# Mutating a nanobody against a bacterial DUF3795 domain-containing protein

The target, a DUF3795 domain-containing protein: MEEKITLCGDNCLVCPRYNAKSDEELKKVAELWYRVGWRNTVVSNVEISCLGCSSHKQCTYRLVECIQEHNVNKCNQCRKYPCEKINHMLIRSEEYKRNCKIKCSHEEYSILEKAFFEKEINLAK

The starting nanobody: QVQLVESGGGLVQAGGSLRLSCAASGFTVSYYQMRWYRQAPGKEREWVAAIDPGDGRTYYADSVKGRFTISRDNAKNTVYLQMNSLKPEDTAVYYCNVEIGYAHPIGRNYWGQGTQVTVSA

A model of the two together, with the target as the first chain:
């Protein structure tokens, strides 16, 4: 209900995957994820469905174990923040952002930008 | 290599109990949301239960709340589904699942081979 910001700085409340409800909406998400290179095939509706969002949902960068190891609740509470891992994540995020600008319609990109490409702003909160 | 192997399925009478196991390799179960799904003949695969990374908060489909319990043993890298008060409607192949990289950049679902549960009247 409130903000659903993951440890990686993504916004689940506006994520098209989280908000897809019908089979047709799920198919569109699976096709979009394939087109932008986030999947190597158009996966099934079961595989693309999102069961819910958690601030501790593990992403590629393994931040759940990192916050446990550093005894913090989120990265901006860490003495090393912004650390090398976060900086590398943000650099790679810019690559994905550029790719999405090329492969998405303006409408699609606007949604993906709010969901996935405001990490630095979201992590600072 | 990420691998999930389910076991513990079988034939059981209504009202009975069964415990399913999902042995995981290639990743640490406590770092990911682990899930159970099931699929009855002629139906779509449906979600049953999940356990979150870290604190282990659990979630259940309405059809199984109060009857099924998901748990994990981190030392054995294994997830369990304790199924009590079983009904014929619980008859299905049960699958263990993990999604790694759930949204971005690259995500992939991993599934076990499934284990058959048959509940007789």
């Amino acid at each position: 209900m409130e903000e659903k910001i993951t440890l990686c700085g993504d916004n689940c409340l506006v994520c098209p995957r989280y908000n897809a409800k019908s089979d047709e909406e799920l198919k569109k998400v699976a096709e979009l994820w394939y087109r932008v290179g986030w999947r190597n095939t158009v996966v099934s509706n079961v595989e693309i469905s999102c069961l819910g969002c958690s601030s501790h949902k593990q992403c590629t960068y393994r931040l759940v174990e990192c916050i446990q190891e550093h005894n913090v609740n989120k990265c901006n509470q860490c003495r090393k923040y912004p650390c090398e891992k976060i900086n590398h994540m943000l650099i790679r995020s810019e690559e994905y952002k550029r790719n999405c600008k090329i492969k998405c319609s303006h409408e699609e990109y606007s949604i993906l930008e709010k969901a996935f490409f405001e990490k630095e702003i979201n992590l600072a909160k | 290599q990420v691998q999930l192997v389910e076991s513990g399925g079988g034939l059981v009478q209504a009202g009975g109990s069964l415990r399913l196991s999902c042995a995981a390799s290639g990743f640490t179960v406590s770092y990911y949301q682990m899930r159970w799904y099931r699929q009855a003949p002629g139906k779509e695969r449906e979600w049953v239960a999940a356990i979150d990374p870290g604190d282990g908060r659990t979630y259940y489909a309405d059809s199984v709340k109060g009857r099924f319990t998901i748990s994990r043993d981190n030392a054995k890298n294994t997830v369990y589904l304790q199924m009590n008060s079983l009904k014929p409607e619980d008859t299905a192949v049960y699958y263990c699942n993990v999604e790694i990289g759930y949204a971005h950049p690259i995500g992939r679902n991993y599934w076990g081979q499934g284990t058959q549960v048959t509940v007789s009247a």

The target site mixes aromatics (Trp38, Tyr61, Tyr96, Phe116) and aliphatic residues (Val46, Leu51, Val64) with plenty of charge, including Arg17, Arg39, Arg62, Arg92, Asp10, Glu47 and Glu65. Numbering runs sequentially along each chain, without an antibody scheme.

All structures and binding effects here come from prediction rather than measurement. Each candidate mutates the best nanobody so far, the working design, and is compared with it.

## Glutamine 33 to aspartate, isoleucine 106 to tyrosine

Gln33 sits in the binder's CDR1 loop and Ile106 in CDR3. The starting design has no reliable docking pose, so their partners are unknown. The predicted verdict is a loss. The candidate cannot be placed reliably either, leaving no contacts to explain why.

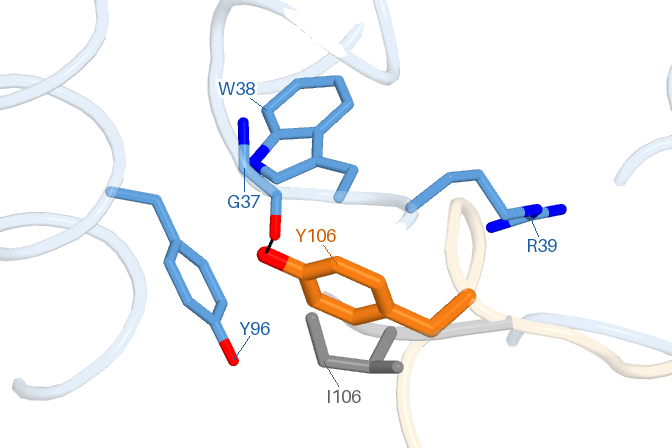
Isoleucine 106 to tyrosine near target Trp38 and Tyr96, with the old side chain gray, the new one orange and target residues blue. Here and below, any dashes link polar atoms that lie close in one sampled model; only those that persist from model to model count as bonds in the text.

## Tyrosine 32 to lysine, isoleucine 106 to valine

This adds a positive charge to CDR1 and trims a CDR3 side chain. On this prediction, the pair would make binding weaker. The docking remains uncertain, and the starting design stays.

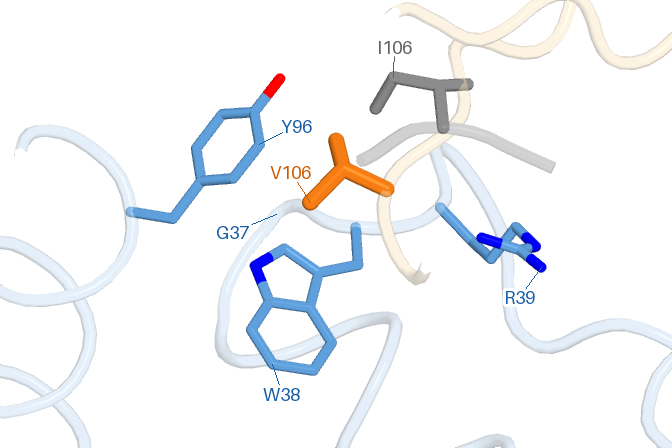
Isoleucine 106 to valine near target Trp38, Arg39 and Tyr96.

## Isoleucine 106 to tyrosine, glycine 107 to asparagine

Two CDR3 neighbors become larger and more polar. Together they seem to diminish predicted affinity, again without a pose trustworthy enough to interpret.

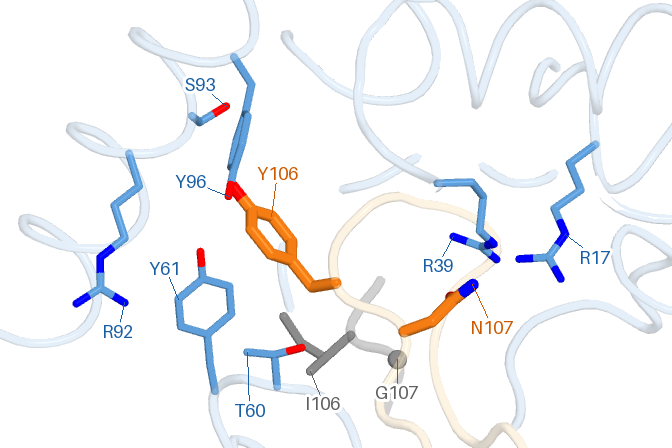
Isoleucine 106 to tyrosine and glycine 107 to asparagine near target Arg39, Tyr61 and Tyr96, with the old binder laid onto the new pose.

## Tyrosine 31 to arginine, glycine 54 to tyrosine, alanine 103 to aspartate

Each CDR of the starting design takes one mutation. The computed verdict is a large gain, and this becomes the working design.

A well-defined pose now appears. Binder Arg31 forms a salt bridge with target Glu65 and lies against target Arg62 despite their like charges. Binder Tyr54 packs against target Val64 and Glu65, hydrogen bonding to the latter. Binder Asp103 pairs with target Arg92 and hydrogen bonds to target Tyr61 and Tyr96. Complementary charges at two separate patches plausibly fix the orientation, though no single mutation can take the credit.

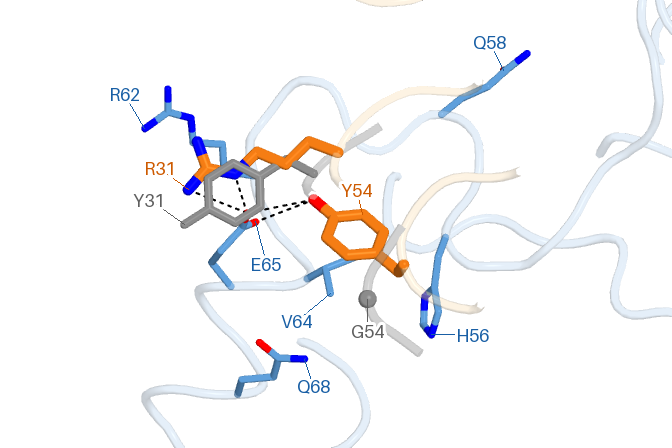
Tyrosine 31 to arginine and glycine 54 to tyrosine near target Arg62, Val64 and Glu65.

## Arginine 35 to histidine, glycine 107 to glutamine

In CDR1, Arg35 lies near target Arg17, while binder Gly107 shares a backbone hydrogen bond with target Trp38. As modelled, these mutations would make binding much weaker. The defined pose disappears, even though an apparent repulsion is removed. Position 107 may have little room for a side chain.

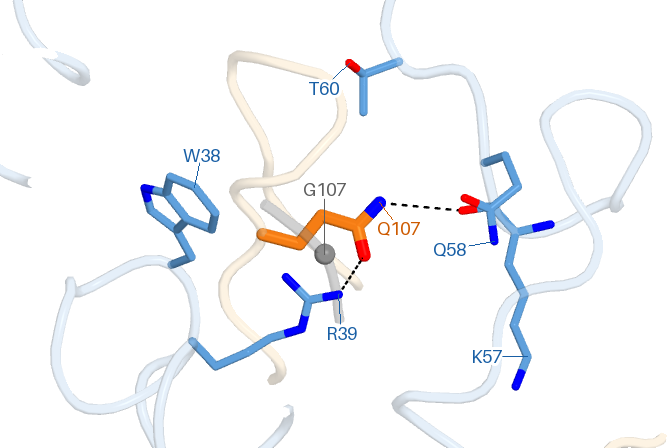
Glycine 107 to glutamine near target Trp38 and Arg39.

## Proline 105 to glycine, isoleucine 106 to histidine

Both CDR3 residues rest on target Trp38, with the proline also reaching target Phe116 and the isoleucine target Tyr96. The pair appears to lower computed affinity. Glycine offers only backbone hydrogen bonds, to target Trp33 and Arg39, and histidine keeps only Trp38. New hydrogen bonds elsewhere probably fail to repay the lost hydrophobic packing.

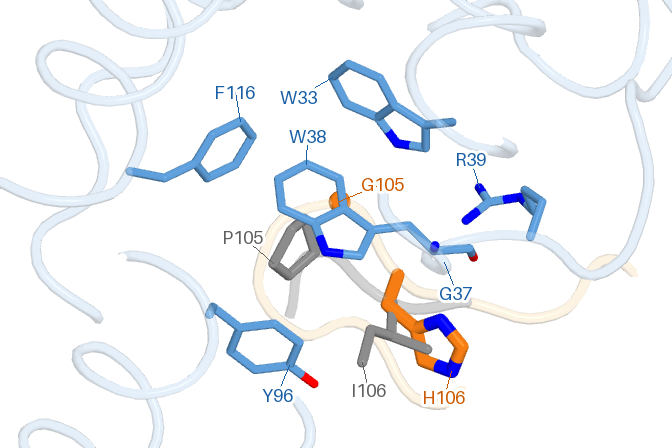
Proline 105 to glycine and isoleucine 106 to histidine among target Trp38, Tyr96 and Phe116.

## Tyrosine 32 to alanine, glycine 101 to arginine

Binder Tyr32 has no consistent partner, and Gly101 in CDR3 only grazes target Thr60. The predicted verdict is a large gain, and both mutations carry forward.

The new arginine lies along target Gln58, which the alanine just brushes, and framework Trp111 gains contact with target Val46. The added packing may outweigh placing a positive charge near target Arg17 and Arg39. Some CDR3 packing is also lost, however, so the contacts only partly explain the gain.

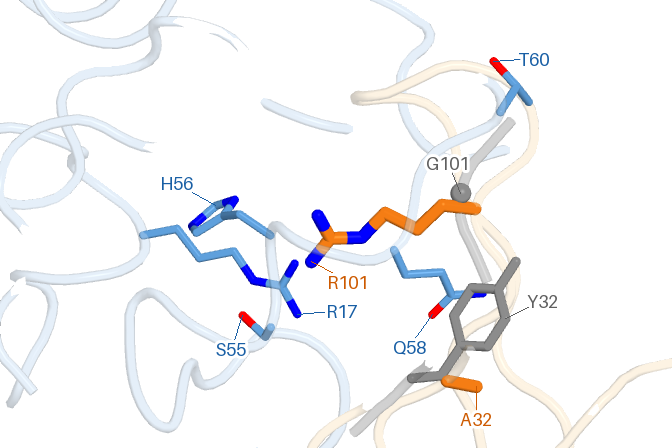
Glycine 101 to arginine and tyrosine 32 to alanine near target Arg17, Gln58 and Thr60.

## Tyrosine 54 to phenylalanine, glutamate 99 to arginine, glycine 107 to lysine

Glu99 in CDR3 forms salt bridges with target Arg17 and Arg39. Binder Tyr54 hydrogen bonds to target Glu65, and Gly107 to target Trp38. On this prediction, the trio would make binding far weaker. No reliable pose remains. Reversing a charge beside two arginines is the obvious suspect, though it is not tested alone.

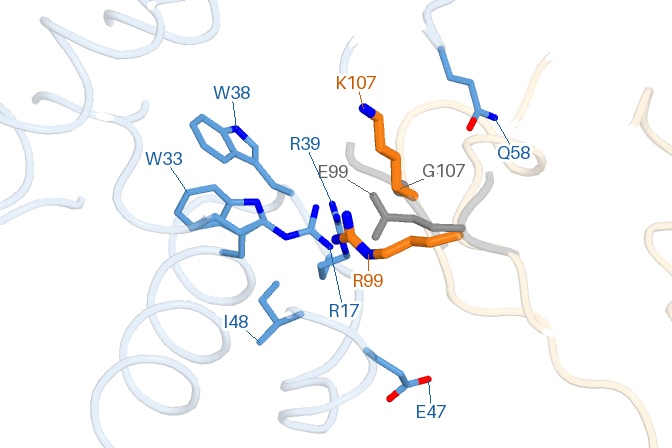
Glutamate 99 to arginine and glycine 107 to lysine near target Arg17, Trp38 and Arg39, with the variant laid onto the earlier pose.

## Aspartate 52 to glycine, tyrosine 54 to leucine

In CDR2, Asp52 hydrogen bonds to target Ser54, and Tyr54 covers target Val64 and Glu65. These mutations seem to cut predicted affinity sharply. Glycine holds no steady contact, and leucine reaches only Val64. Hydrophobic contact alone apparently cannot replace the ring and the lost hydrogen bonds.

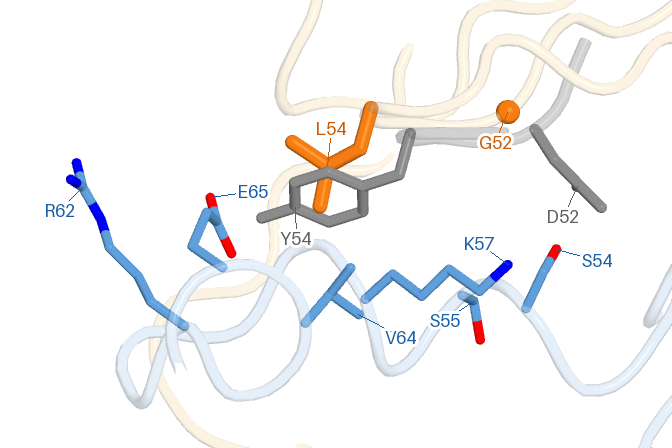
Tyrosine 54 to leucine and aspartate 52 to glycine near target Ser54, Val64 and Glu65.

## Arginine 101 to leucine, aspartate 103 to alanine, histidine 104 to proline

These CDR3 residues engage the target at Gln58, at Arg92 and Tyr96, and at Asp10 and Phe116, respectively. The modelled verdict is a loss. All three replacements merely skim the surface. Giving up a salt bridge and hydrogen bonds likely costs more than relieving the arginine's repulsion saves.

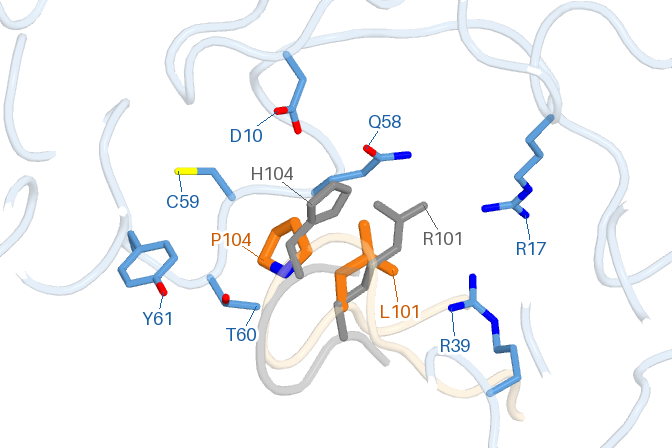
Histidine 104 to proline and arginine 101 to leucine near target Asp10, Gln58 and Thr60.

## Arginine 31 to tyrosine, tyrosine 54 to isoleucine, isoleucine 106 to threonine

Binder Arg31 and Tyr54 both hold target Glu65, while Ile106 sits against target Trp38 and Tyr96. By this calculation, binding would be much weaker. Threonine keeps both aromatic partners, and the other replacements still find packing, but neither retains the polar bond to Glu65. That suggests simply touching this patch is not enough.

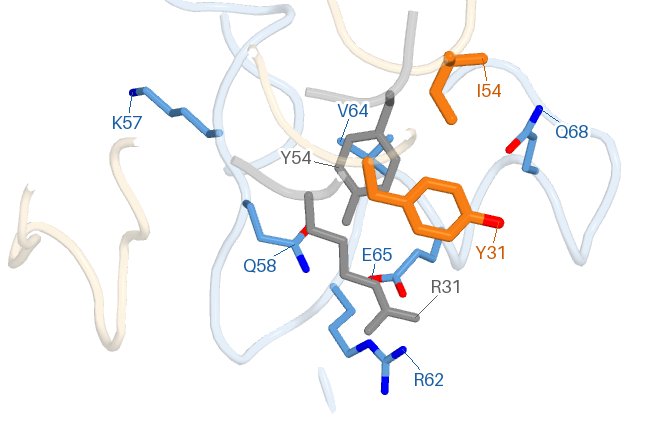
Arginine 31 to tyrosine and tyrosine 54 to isoleucine near target Val64, Glu65 and Gln68.

## Tyrosine 59 to methionine, histidine 104 to tyrosine

Tyr59 in CDR2 hydrogen bonds to target Ser54. Binder His104 hydrogen bonds to target Asp10 and leans on target Phe116. The pair seems to enhance predicted affinity and joins the working design.

The new tyrosine keeps both of histidine's interactions and adds packing against Asp10, while methionine only brushes target Leu51. The larger ring is the likelier contributor, though the two mutations are never separated.

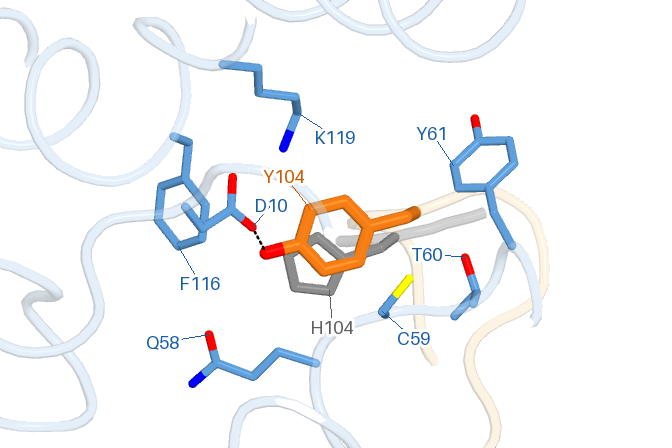
Histidine 104 to tyrosine near target Asp10 and Phe116.

## Arginine 31 to glutamate, aspartate 52 to lysine, proline 53 to aspartate

Binder Arg31 pairs with target Glu65, Asp52 now only grazes target Ser54, and Pro53 rests on target His56 and Lys57. The computed verdict is a loss. Glutamate bridges to target Arg62 but sits near Glu65, trading one repulsion for another. The other two bond to the target backbone, perhaps a poor exchange for proline's packing.

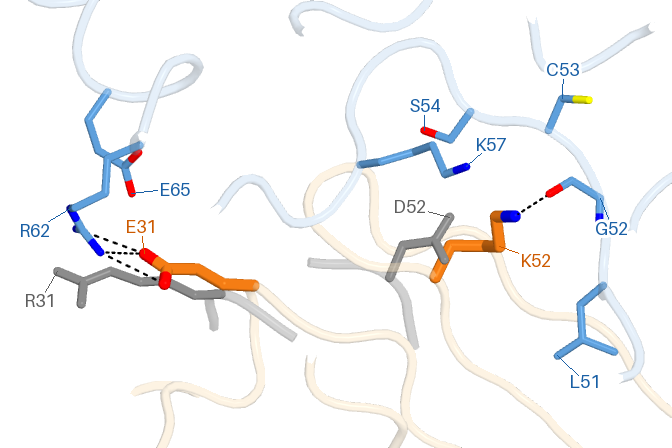
Arginine 31 to glutamate and aspartate 52 to lysine near target Gly52, Arg62 and Glu65.

## Tyrosine 54 to histidine, glycine 107 to tyrosine

Binder Tyr54 covers target Val64 and Glu65, and Gly107 bonds to the backbone of target Trp38. On this prediction, the pair would make binding far weaker. Histidine contacts target His56 instead. The new tyrosine keeps the backbone bond and presses on target Arg39, which loses its hydrogen bond to binder Pro105. Either disturbance could be responsible.

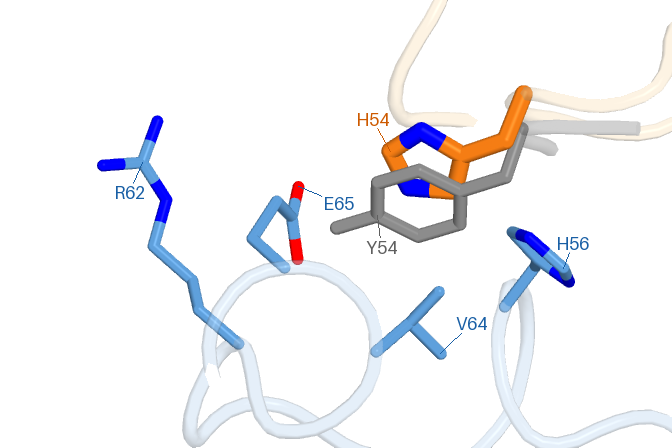
Tyrosine 54 to histidine near target His56, Val64 and Glu65.

## Tyrosine 54 to threonine, tyrosine 104 to lysine

The first ring covers target Val64 and Glu65, the second target Asp10 and Phe116. Replacing them appears to diminish modelled affinity. Threonine retains only Val64, and lysine lies against target Cys8 without forming a salt bridge to Asp10. Lost aromatic surface is a reasonable explanation.

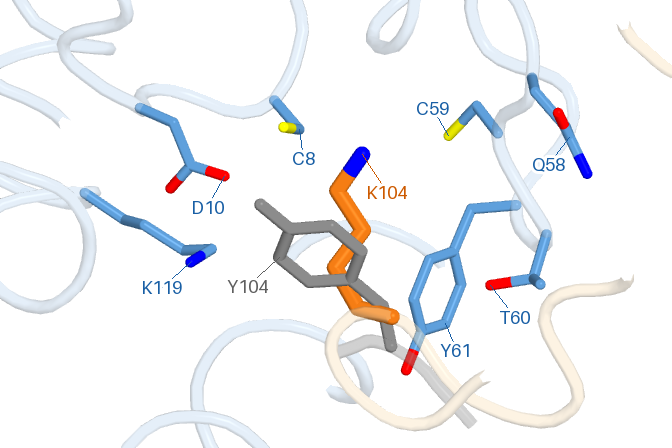
Tyrosine 104 to lysine near target Cys8 and Asp10.

## Arginine 35 to serine, arginine 108 to asparagine

Binder Arg35 packs against target Leu51, and Arg108 in CDR3 against target Asn40. The predicted verdict is a loss. Both shorter side chains scarcely reach those partners. The arginines' length probably matters more than the repulsion between position 35 and target Arg17.

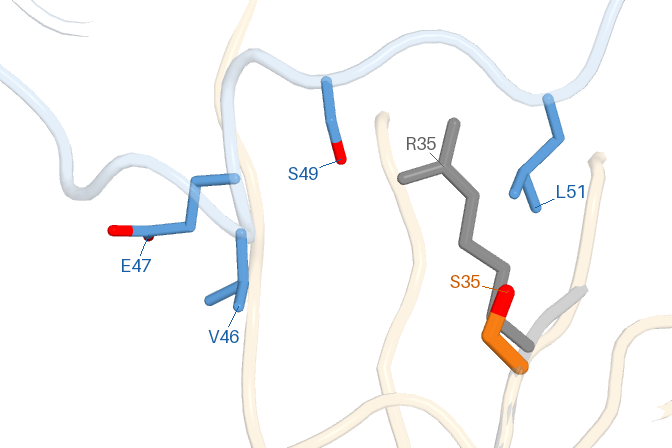
Arginine 35 to serine near target Ser49 and Leu51.

## Arginine 101 to histidine, tyrosine 104 to phenylalanine

Binder Arg101 lies over target Gln58 and Thr60, while Tyr104 engages target Asp10 and Phe116. As computed, binding would be about the same, so the working design stays. Histidine packs and hydrogen bonds with Gln58. Phenylalanine loses Asp10 but keeps Phe116 and gains a backbone hydrogen bond to Thr60. Both swaps may be tolerated, or their effects may cancel.

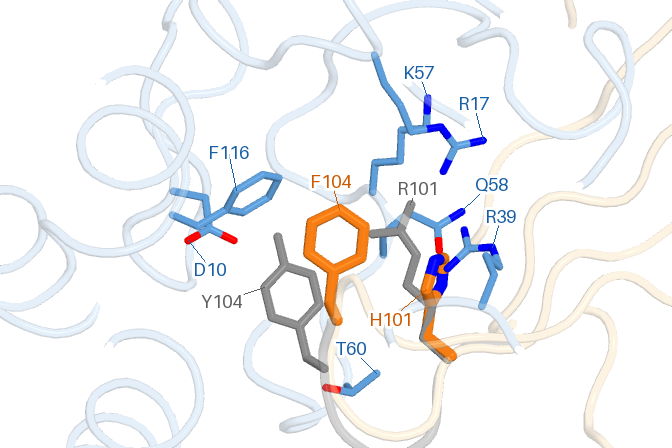
Tyrosine 104 to phenylalanine and arginine 101 to histidine near target Gln58, Thr60 and Phe116.

## Alanine 50 to glycine, glutamate 99 to arginine, glycine 107 to serine

Ala50 in CDR2 brushes target Leu51, binder Glu99 bridges target Arg17 and Arg39, and Gly107 bonds to target Trp38. The trio seems to diminish predicted affinity greatly. Serine keeps the backbone bond, but the new arginine faces Arg39, the pose shifts, and binder Arg31 loses its salt bridge. Charge reversal is again the likely cause.

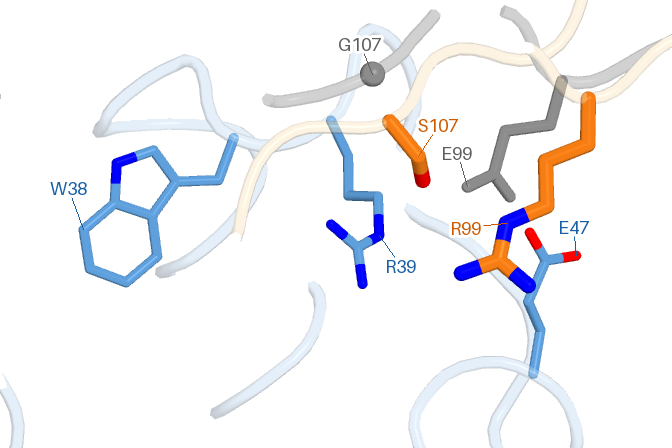
Glutamate 99 to arginine and glycine 107 to serine near target Trp38, Arg39 and Glu47, with the old binder laid onto the new pose.

## What this target wants from a binder

The best design overall, predicted to bind far better than the start, carries Arg31, Ala32, Tyr54, Met59, Arg101, Asp103 and Tyr104: QVQLVESGGGLVQAGGSLRLSCAASGFTVSRAQMRWYRQAPGKEREWVAAIDPYDGRTMYADSVKGRFTISRDNAKNTVYLQMNSLKPEDTAVYYCNVEIRYDYPIGRNYWGQGTQVTVSA

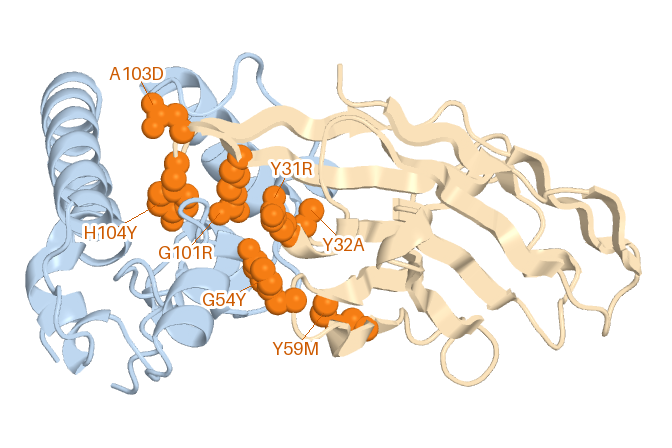
The final complex, with the target pale blue, the binder pale orange and side chains that differ from the start as orange spheres.

The predictions favor a CDR3 with acids facing the target's arginines: binder Glu99 against Arg17 and Arg39, and binder Asp103 against Arg92. They also favor a sizeable polar side chain at 101 to reach target Gln58, an aromatic at 104 for target Phe116, and nonpolar Pro105 and Ile106 over target Trp38 and Tyr96.

Outside CDR3, the preferred arrangement has binder Arg31 and Tyr54 converging on target Glu65, and the long binder Arg35 reaching target Leu51. Framework Tyr37, Trp47 and Trp111 cover target Val46, Leu51 and Glu47, though no mutation tests them.

The predictions argue against a positive charge at binder position 99, replacing tyrosine at 54, and adding a side chain at 107. They also give no support to removing an arginine just because a like charge is nearby. Every candidate combines mutations, so each of these single-position preferences remains an inference.